# Changes to an antibody Fv against UPF0235 protein EAL2_c07290

The target is UPF0235 protein EAL2_c07290, from Eubacteriales: MDFMEKYIAELESSGRVSLKIKVTPKMSKTEFKKELSDGTLKLNIKSAPEKGKGNKEIMGYLAALFSVSESCITILTGETSPQKTVIIRKN

The starting Fv, numbered sequentially along each chain: VH: QVQLVQSGAEVKKPGASVKVSCKGSGYIFTYYYIHWVRQAPGQRLEWIGEIDPANGGTKYNQKFKGRVTLTVDISASTAYMELSSLRSEDTAVYYCARSRRTPMFDIWGQGTLVTVSS VL: DVVMTQSPLSLPVTPGEPASISCRSSQSLLSSDGNNFLNWYLQKPGQSPQLLIYGTPWEFSGVPDRFSGSGSGTDFTLKISRVEAEDVGVYYCMQGLHSPLTFGQGTKVEIK

Predicted complex (target, then binder):
Amino acid sequence: MDFMEKYIAELESSGRVSLKIKVTPKMSKTEFKKELSDGTLKLNIKSAPEKGKGNKEIMGYLAALFSVSESCITILTGETSPQKTVIIRKN
Amino acid sequence: QVQLVQSGAEVKKPGASVKVSCKGSGYIFTYYYIHWVRQAPGQRLEWIGEIDPANGGTKYNQKFKGRVTLTVDISASTAYMELSSLRSEDTAVYYCARSRRTPMFDIWGQGTLVTVSS
Amino acid sequence: DVVMTQSPLSLPVTPGEPASISCRSSQSLLSSDGNNFLNWYLQKPGQSPQLLIYGTPWEFSGVPDRFSGSGSGTDFTLKISRVEAEDVGVYYCMQGLHSPLTFGQGTKVEIK
């Protein structure tokens, strides 16, 4: 998870951070696995690929990881896709 | 490589004061709160307080308010806990730990044994 | 202060078998956003505590899959699906919602 420190630091320094995420559903736990060379963050989630379940899990996980409320998190693109762009703001 | 390194063990007499240091490295010191937690022999972990290095703001467990002072030296990336009017009951290992705004202590110092005996 | 009560306080286990630790808080740890502010730490012999679970279901980086956290509000559980020798130590729950932050008594897990 050391690869996530730079994103947490960017949220603090600029008040905003953008994450490119590729989601793998039906995994044993919710966690970021690695960052690919193009900057895509591989995220495993427990939820099956169903309407809204995966996104709710992702929102809760990111809120806890970045110490923000869920209202600070926006799925900018890919709401129904495993490839998502997510914006996180302070406050 | 993110770590918190604490000062060495201390032996003090009742009524004295102790000041324990906690140096952070491998991360931006002002982005994380520093918490202090102690563990007396055979006892549970006990939260002492927290300090925000960005502004010096503190919160204290009321049990220790009046005897504990938390400070930081930003230029040295170091937090300090000073505990005064020591009693034998203050004998414990004192830990520092960091968190974001939500108190999840992801990195802990190695601990500093403070022994108070006559 | 919010009282955190763990059960059992001593848990001898056989390697390969499951273990379950209960943590109960005297006040709800569920925030208005629906998040639970309950963390689990392991203190191995001679070491500082290390984070296992934060915000209840979220496993910290590098924590083995055999660890899981569950519960909400006032009742929480840490499970180890198959205990290994390296899991020996004292497990603590901690609440992070109410000031002062408070810990459970600890559950000593040891090989029998």

Every structure and every effect on binding described here is a computed prediction, not a measurement.

1. Heavy-chain Tyr31 in CDR-H1 rests on target Ala9, Glu12 and Ser13, while light-chain Trp58 in CDR-L2 covers target Thr30, Glu57, Gly60, Tyr61 and Ala64. What follows from Tyr31→Pro with Trp58→Gly? Prediction: The candidate ranks far lower than the parent, the best design so far, and is set aside. No reliable binding pose emerges. Losing aromatic surface is a likely cause, though the two changes cannot be judged separately.

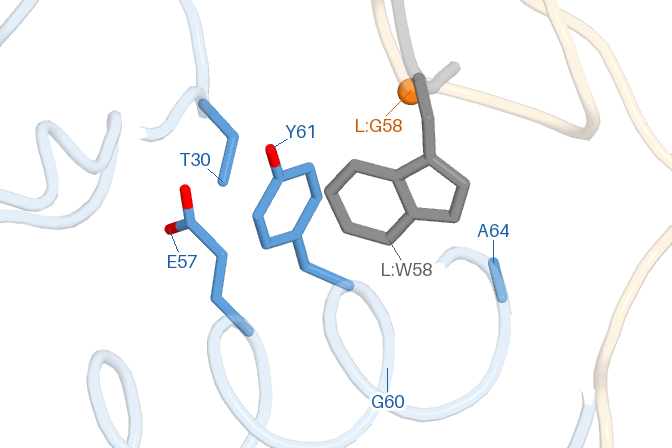
Light-chain Trp58→Gly on the parent's pose, with the old side chain gray, the new residue orange, and target Thr30, Glu57, Gly60, Tyr61 and Ala64 blue. Only one of the repeated predictions is pictured each time, with dashes for its possible hydrogen bonds; some don't hold up in repeat predictions, and the text doesn't count them.

2. Heavy-chain Thr102 in CDR-H3 lies against target Ser67. How does Thr102→Ile fare? Prediction: It ranks about level with the parent, which stays. Ile102 still touches Ser67 and adds a hydrogen bond to it from its own backbone. The threonine hydroxyl seems dispensable, but a greasier side chain brings no evident benefit.

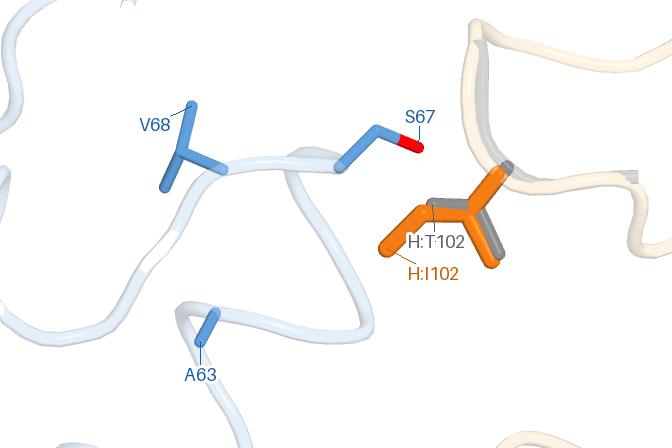
Heavy-chain Thr102→Ile beside target Ala63, Ser67 and Val68.

3. In the same loop, heavy-chain Arg100 touches target Ile8 and forms a salt bridge with Glu12. What does Arg100→Pro do? Prediction: It is expected to hurt greatly and is dropped. The complex cannot be modelled with confidence. Proline removes both reach and charge, and may also distort the loop.

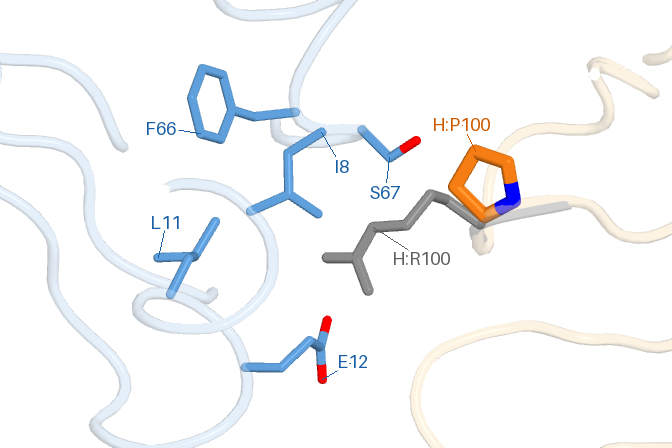
Heavy-chain Arg100→Pro on the parent's pose, near target Ile8, Leu11 and Glu12.

4. Light-chain Tyr54, a framework residue, sits against target Ala64 and Leu65. Where does Tyr54→Ser rank? Prediction: Far lower, so tyrosine remains. The Fv's placement on the target becomes uncertain. Serine is probably too small and polar to cover this nonpolar stretch of helix.

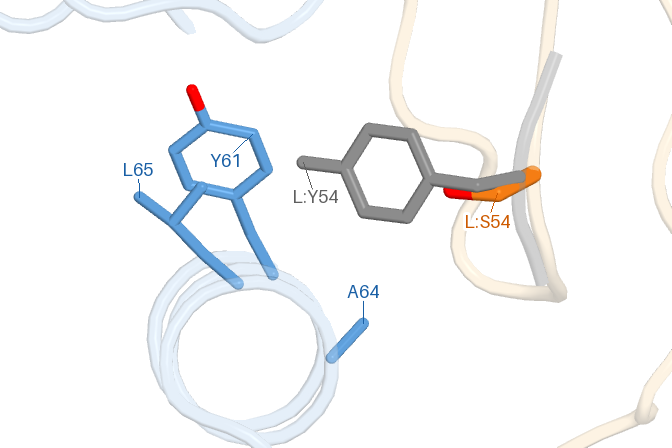
Light-chain Tyr54→Ser on the parent's pose, with target Tyr61, Ala64 and Leu65.

5. Return to heavy-chain Thr102, next to target Ser67. What about Thr102→Asn? Prediction: This candidate outperforms the parent in silico and replaces it. Asn102 keeps the contact and bonds to Ser67 through its backbone. Isoleucine makes that hydrogen bond too, so the bond alone cannot explain the gain. A compact polar amide may simply suit this target loop better.

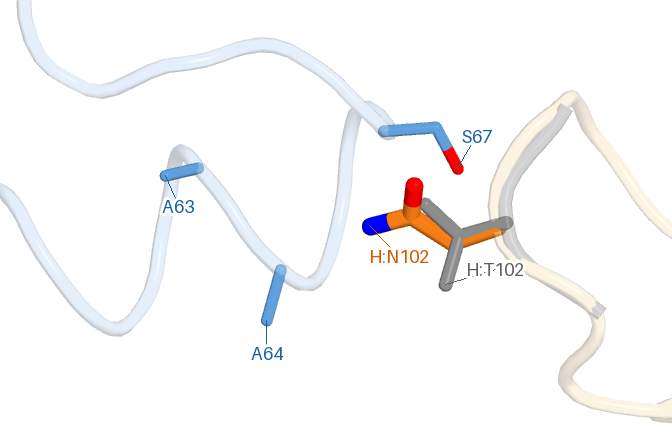
Heavy-chain Thr102→Asn with target Ala63, Ala64 and Ser67.

6. Light-chain Trp58 spans target Thr30 and the helical residues Glu57, Gly60, Tyr61 and Ala64. What would you expect of Trp58→Tyr? Prediction: The change is computed to be roughly neutral and is not kept. Tyrosine loses Glu57 but hydrogen-bonds to the backbone of Gly60 and Tyr61. Elsewhere, heavy-chain Tyr31 leaves target Ser13, and heavy-chain Asp106 no longer sits near the like charge of target Glu5. A smaller aromatic ring apparently serves, perhaps helped by its new bonds.

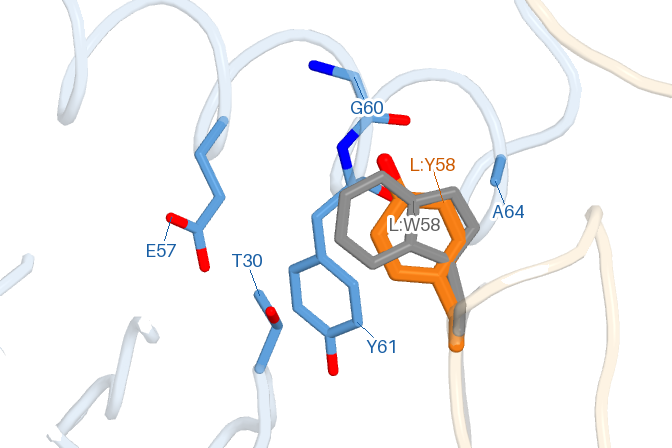
Light-chain Trp58→Tyr among target Thr30, Glu57, Gly60, Tyr61 and Ala64.

7. In the current parent, light-chain Ser61 of CDR-L2 touches target Met1 and hydrogen-bonds to its backbone. How does Ser61→Ile compare? Prediction: It underperforms in silico, and serine stays. Isoleucine still meets Met1 but lacks the bond, and heavy-chain Tyr31 loses touch with target Ser13. The missing hydroxyl is a plausible cause.

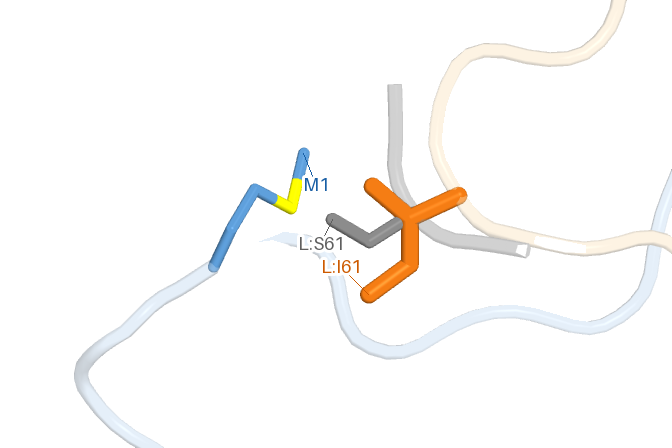
Light-chain Ser61→Ile next to target Met1.

8. Heavy-chain Tyr32 in CDR-H1 hydrogen-bonds to target Glu5. What happens with Tyr32→Arg? Prediction: It is computed to be strongly unfavorable and is discarded. Arginine does form a salt bridge with Glu5, but CDR-H3 contacts shift: heavy-chain Asn102 loses its bond to target Ser67 as Arg101 gains one to that residue's backbone. Charge pairing apparently cannot replace the fit of tyrosine.

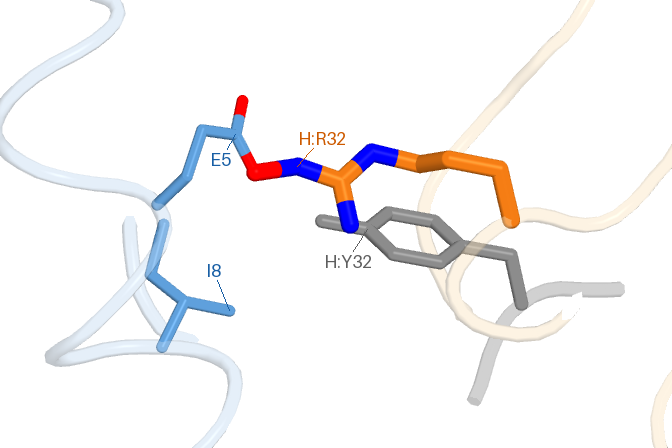
Heavy-chain Tyr32→Arg facing target Glu5 and Ile8.

9. Heavy-chain Asn102 nestles against target Ser67 with a backbone hydrogen bond. What does one more methylene, Asn102→Gln, do? Prediction: The candidate ranks lower, leaving asparagine in place. Glutamine loses the bond and only grazes target Ala64 and Ser67. With the amide unchanged, length is the likely difficulty.

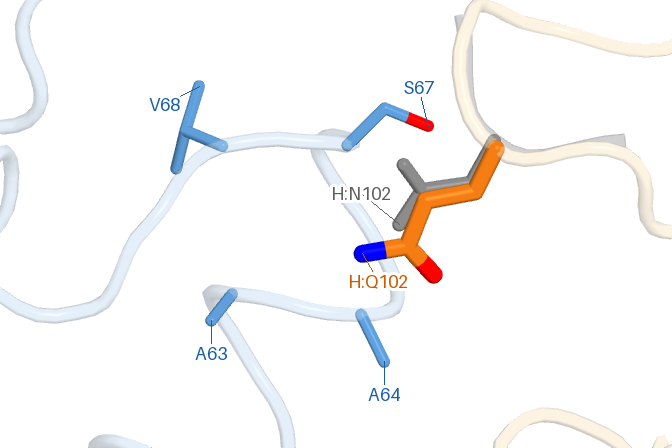
Heavy-chain Asn102→Gln near target Ala63, Ala64, Ser67 and Val68.

10. Consider light-chain Trp58 again, spread over target Thr30 and the helix from Glu57 to Ala64. Where does Trp58→Ile land? Prediction: It ranks far lower and is not adopted. No dependable pose is found. Since tyrosine is tolerated, this patch seems to need a broad, flat ring more than hydrophobicity alone.

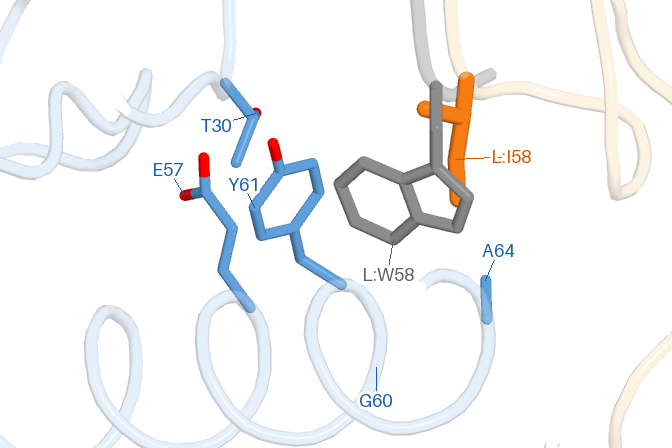
Light-chain Trp58→Ile with target Thr30, Glu57, Gly60, Tyr61 and Ala64.

11. Light-chain Ser61 still bonds to the backbone of target Met1. What of Ser61→Met? Prediction: This change is expected to hurt, so the parent stands. Methionine touches Met1 and reaches target Phe3, but makes no hydrogen bond. As with isoleucine, nonpolar contact seems a poor trade for the small hydroxyl.

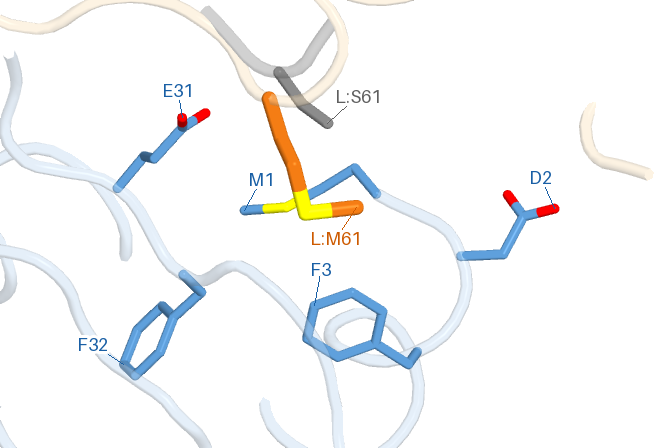
Light-chain Ser61→Met near target Met1, Asp2, Phe3, Glu31 and Phe32.

12. Heavy-chain Tyr31 contacts target Ala9, Glu12 and Ser13, and light-chain Trp58 covers the patch around target Tyr61. How do Tyr31→Asn and Trp58→Arg fare together? Prediction: The pair underperforms badly in silico, and neither is retained. The pose is too uncertain to read contacts from. Polar side chains probably cannot replace the packing of the rings, though either change could dominate.

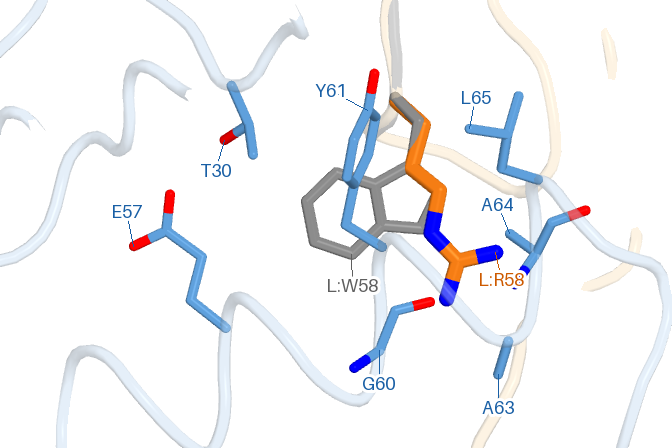
Light-chain Trp58→Arg on the parent's pose, near target Thr30, Glu57, Tyr61 and Ala64.

13. Back at heavy-chain Tyr32 and its hydrogen bond to target Glu5, what does Tyr32→Ile bring? Prediction: It ranks far lower, and tyrosine is kept. Isoleucine makes no lasting target contact. Heavy-chain Arg100 picks up Glu5, but heavy-chain Tyr31 loses target Glu12, and light-chain Asp65 loses its salt bridge to target Lys29. Taken with arginine, this suggests that tyrosine's ring and hydroxyl help seat the wider interface.

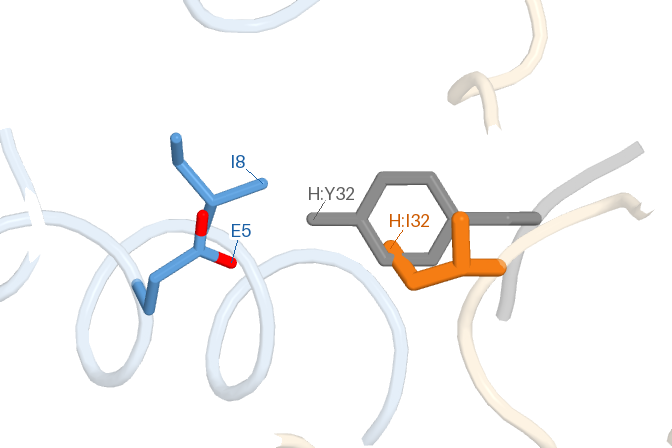
Heavy-chain Tyr32→Ile with target Glu5 and Ile8.

14. Light-chain Asp33 in CDR-L1 leans on target Ser69. What is the effect of Asp33→His? Prediction: The ranking is essentially unchanged, and so is the parent. Histidine touches Ser69 as well, which suggests that this contact does not depend on a negative charge.

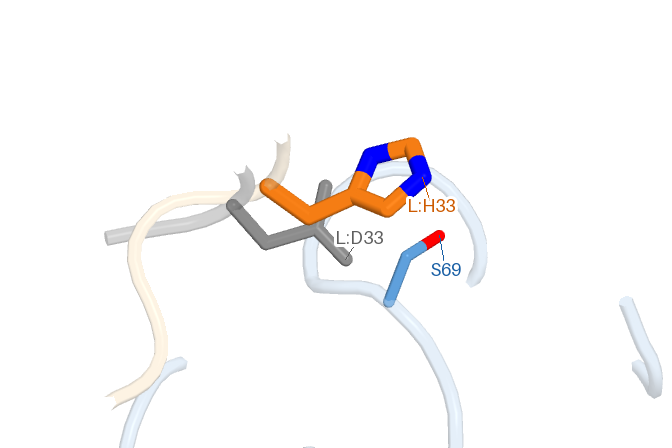
Light-chain Asp33→His beside target Ser69.

15. Heavy-chain Tyr31 lies on target Ala9, Glu12 and Ser13, whereas light-chain Asn36 in CDR-L1 has no consistent target contact. What comes of Tyr31→Phe with Asn36→Gln? Prediction: Together they are expected to help, and both enter the parent. Phe31 touches the same residues, and Gln36 remains without a steady partner. The ring appears sufficient at position 31, but the contacts do not explain the gain or show which change supplies it.

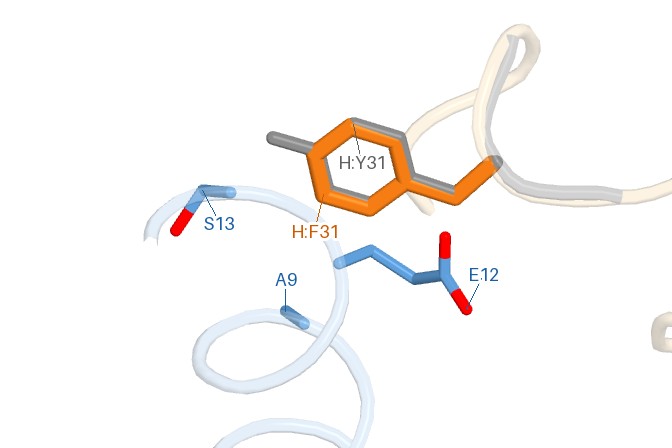
Heavy-chain Tyr31→Phe against target Ala9, Glu12 and Ser13.

16. In this parent, heavy-chain Arg100 touches target Ile8 and bonds to the backbone of Leu65, while light-chain Glu59 in CDR-L2 forms a salt bridge with target Lys29. How does Arg100→Phe with Glu59→Asp rank? Prediction: The combination is computed to be highly unfavorable and is left behind. It yields no trustworthy pose. Phenylalanine lacks arginine's polar tip and aspartate has a shorter reach than glutamate, so either or both may be responsible.

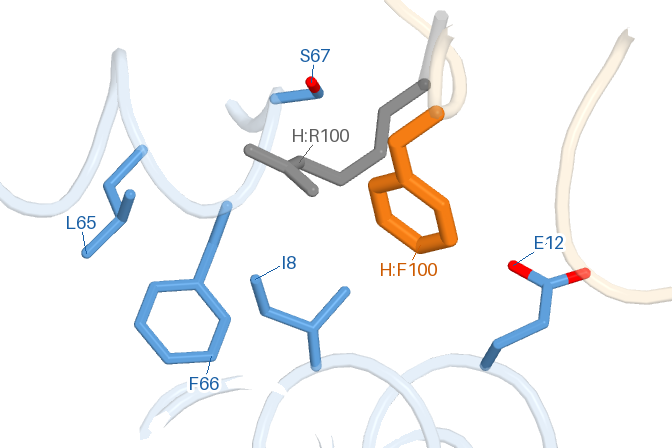
Heavy-chain Arg100→Phe among target Ile8, Glu12, Leu65, Phe66 and Ser67.

17. Light-chain Thr56 in CDR-L2 makes no sustained contact with the target. What does Thr56→Ala do? Prediction: The candidate ranks higher and becomes the parent. Ala56 has no steady contact either, but CDR-L1 gains some. Light-chain Asp33 forms a backbone-to-backbone hydrogen bond with target Glu70, and light-chain Asn35 meets target Ala63 and bonds to the backbone of Ala64. The smaller side chain may let the neighboring loop settle closer.

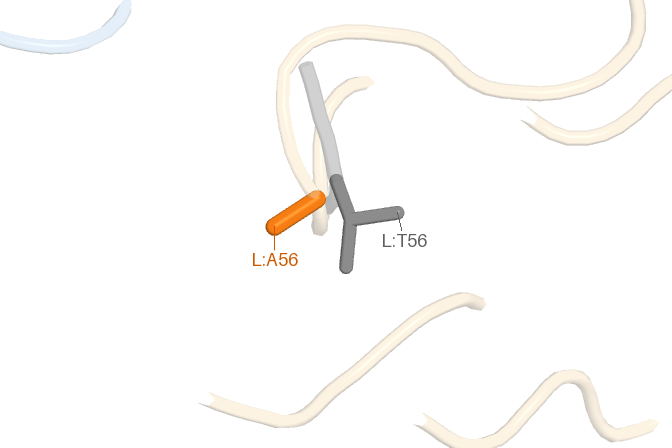
Light-chain Thr56→Ala, with no target residue near enough to draw.

The best design overall carries heavy-chain Tyr31→Phe and Thr102→Asn with light-chain Asn36→Gln and Thr56→Ala. It ranks far higher than the start, and its interface is predicted with confidence.

Its sequence: VH: QVQLVQSGAEVKKPGASVKVSCKGSGYIFTFYYIHWVRQAPGQRLEWIGEIDPANGGTKYNQKFKGRVTLTVDISASTAYMELSSLRSEDTAVYYCARSRRNPMFDIWGQGTLVTVSS VL: DVVMTQSPLSLPVTPGEPASISCRSSQSLLSSDGNQFLNWYLQKPGQSPQLLIYGAPWEFSGVPDRFSGSGSGTDFTLKISRVEAEDVGVYYCMQGLHSPLTFGQGTKVEIK

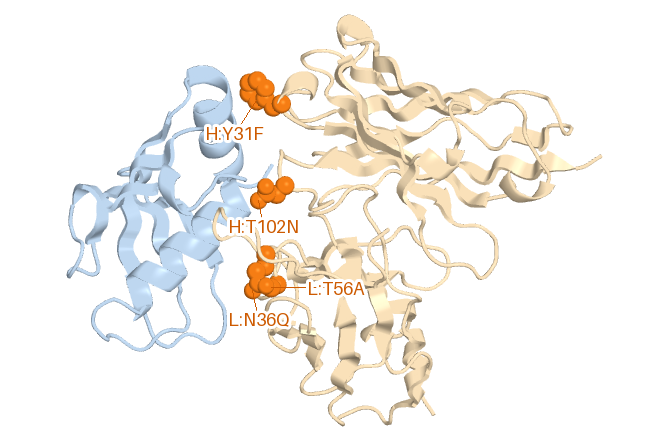
The whole final complex, with the target pale blue, the Fv pale orange and the side chains that differ from the start as orange spheres.

What, then, does this target want from a binder? The predictions favor aromatic rings against its helices: tryptophan or tyrosine at light-chain 58, tyrosine at light-chain 54, phenylalanine or tyrosine at heavy-chain 31, and tyrosine at heavy-chain 32. In the final model, heavy-chain Arg98, Arg100 and Arg101 pair with the acidic target residues Glu5 and Glu12, and light-chain Glu59 and Asp65 pair with target Lys46 and Lys29, although no candidate isolates the value of these charges.

The predictions also favor compact polar residues at heavy-chain 102 (asparagine) and light-chain 61 (serine), and alanine at light-chain 56, whose benefit seems indirect. They argue against replacing the interface rings with nonaromatic side chains, placing proline at heavy-chain 100, lengthening the amide at heavy-chain 102, or putting nonpolar bulk at light-chain 61.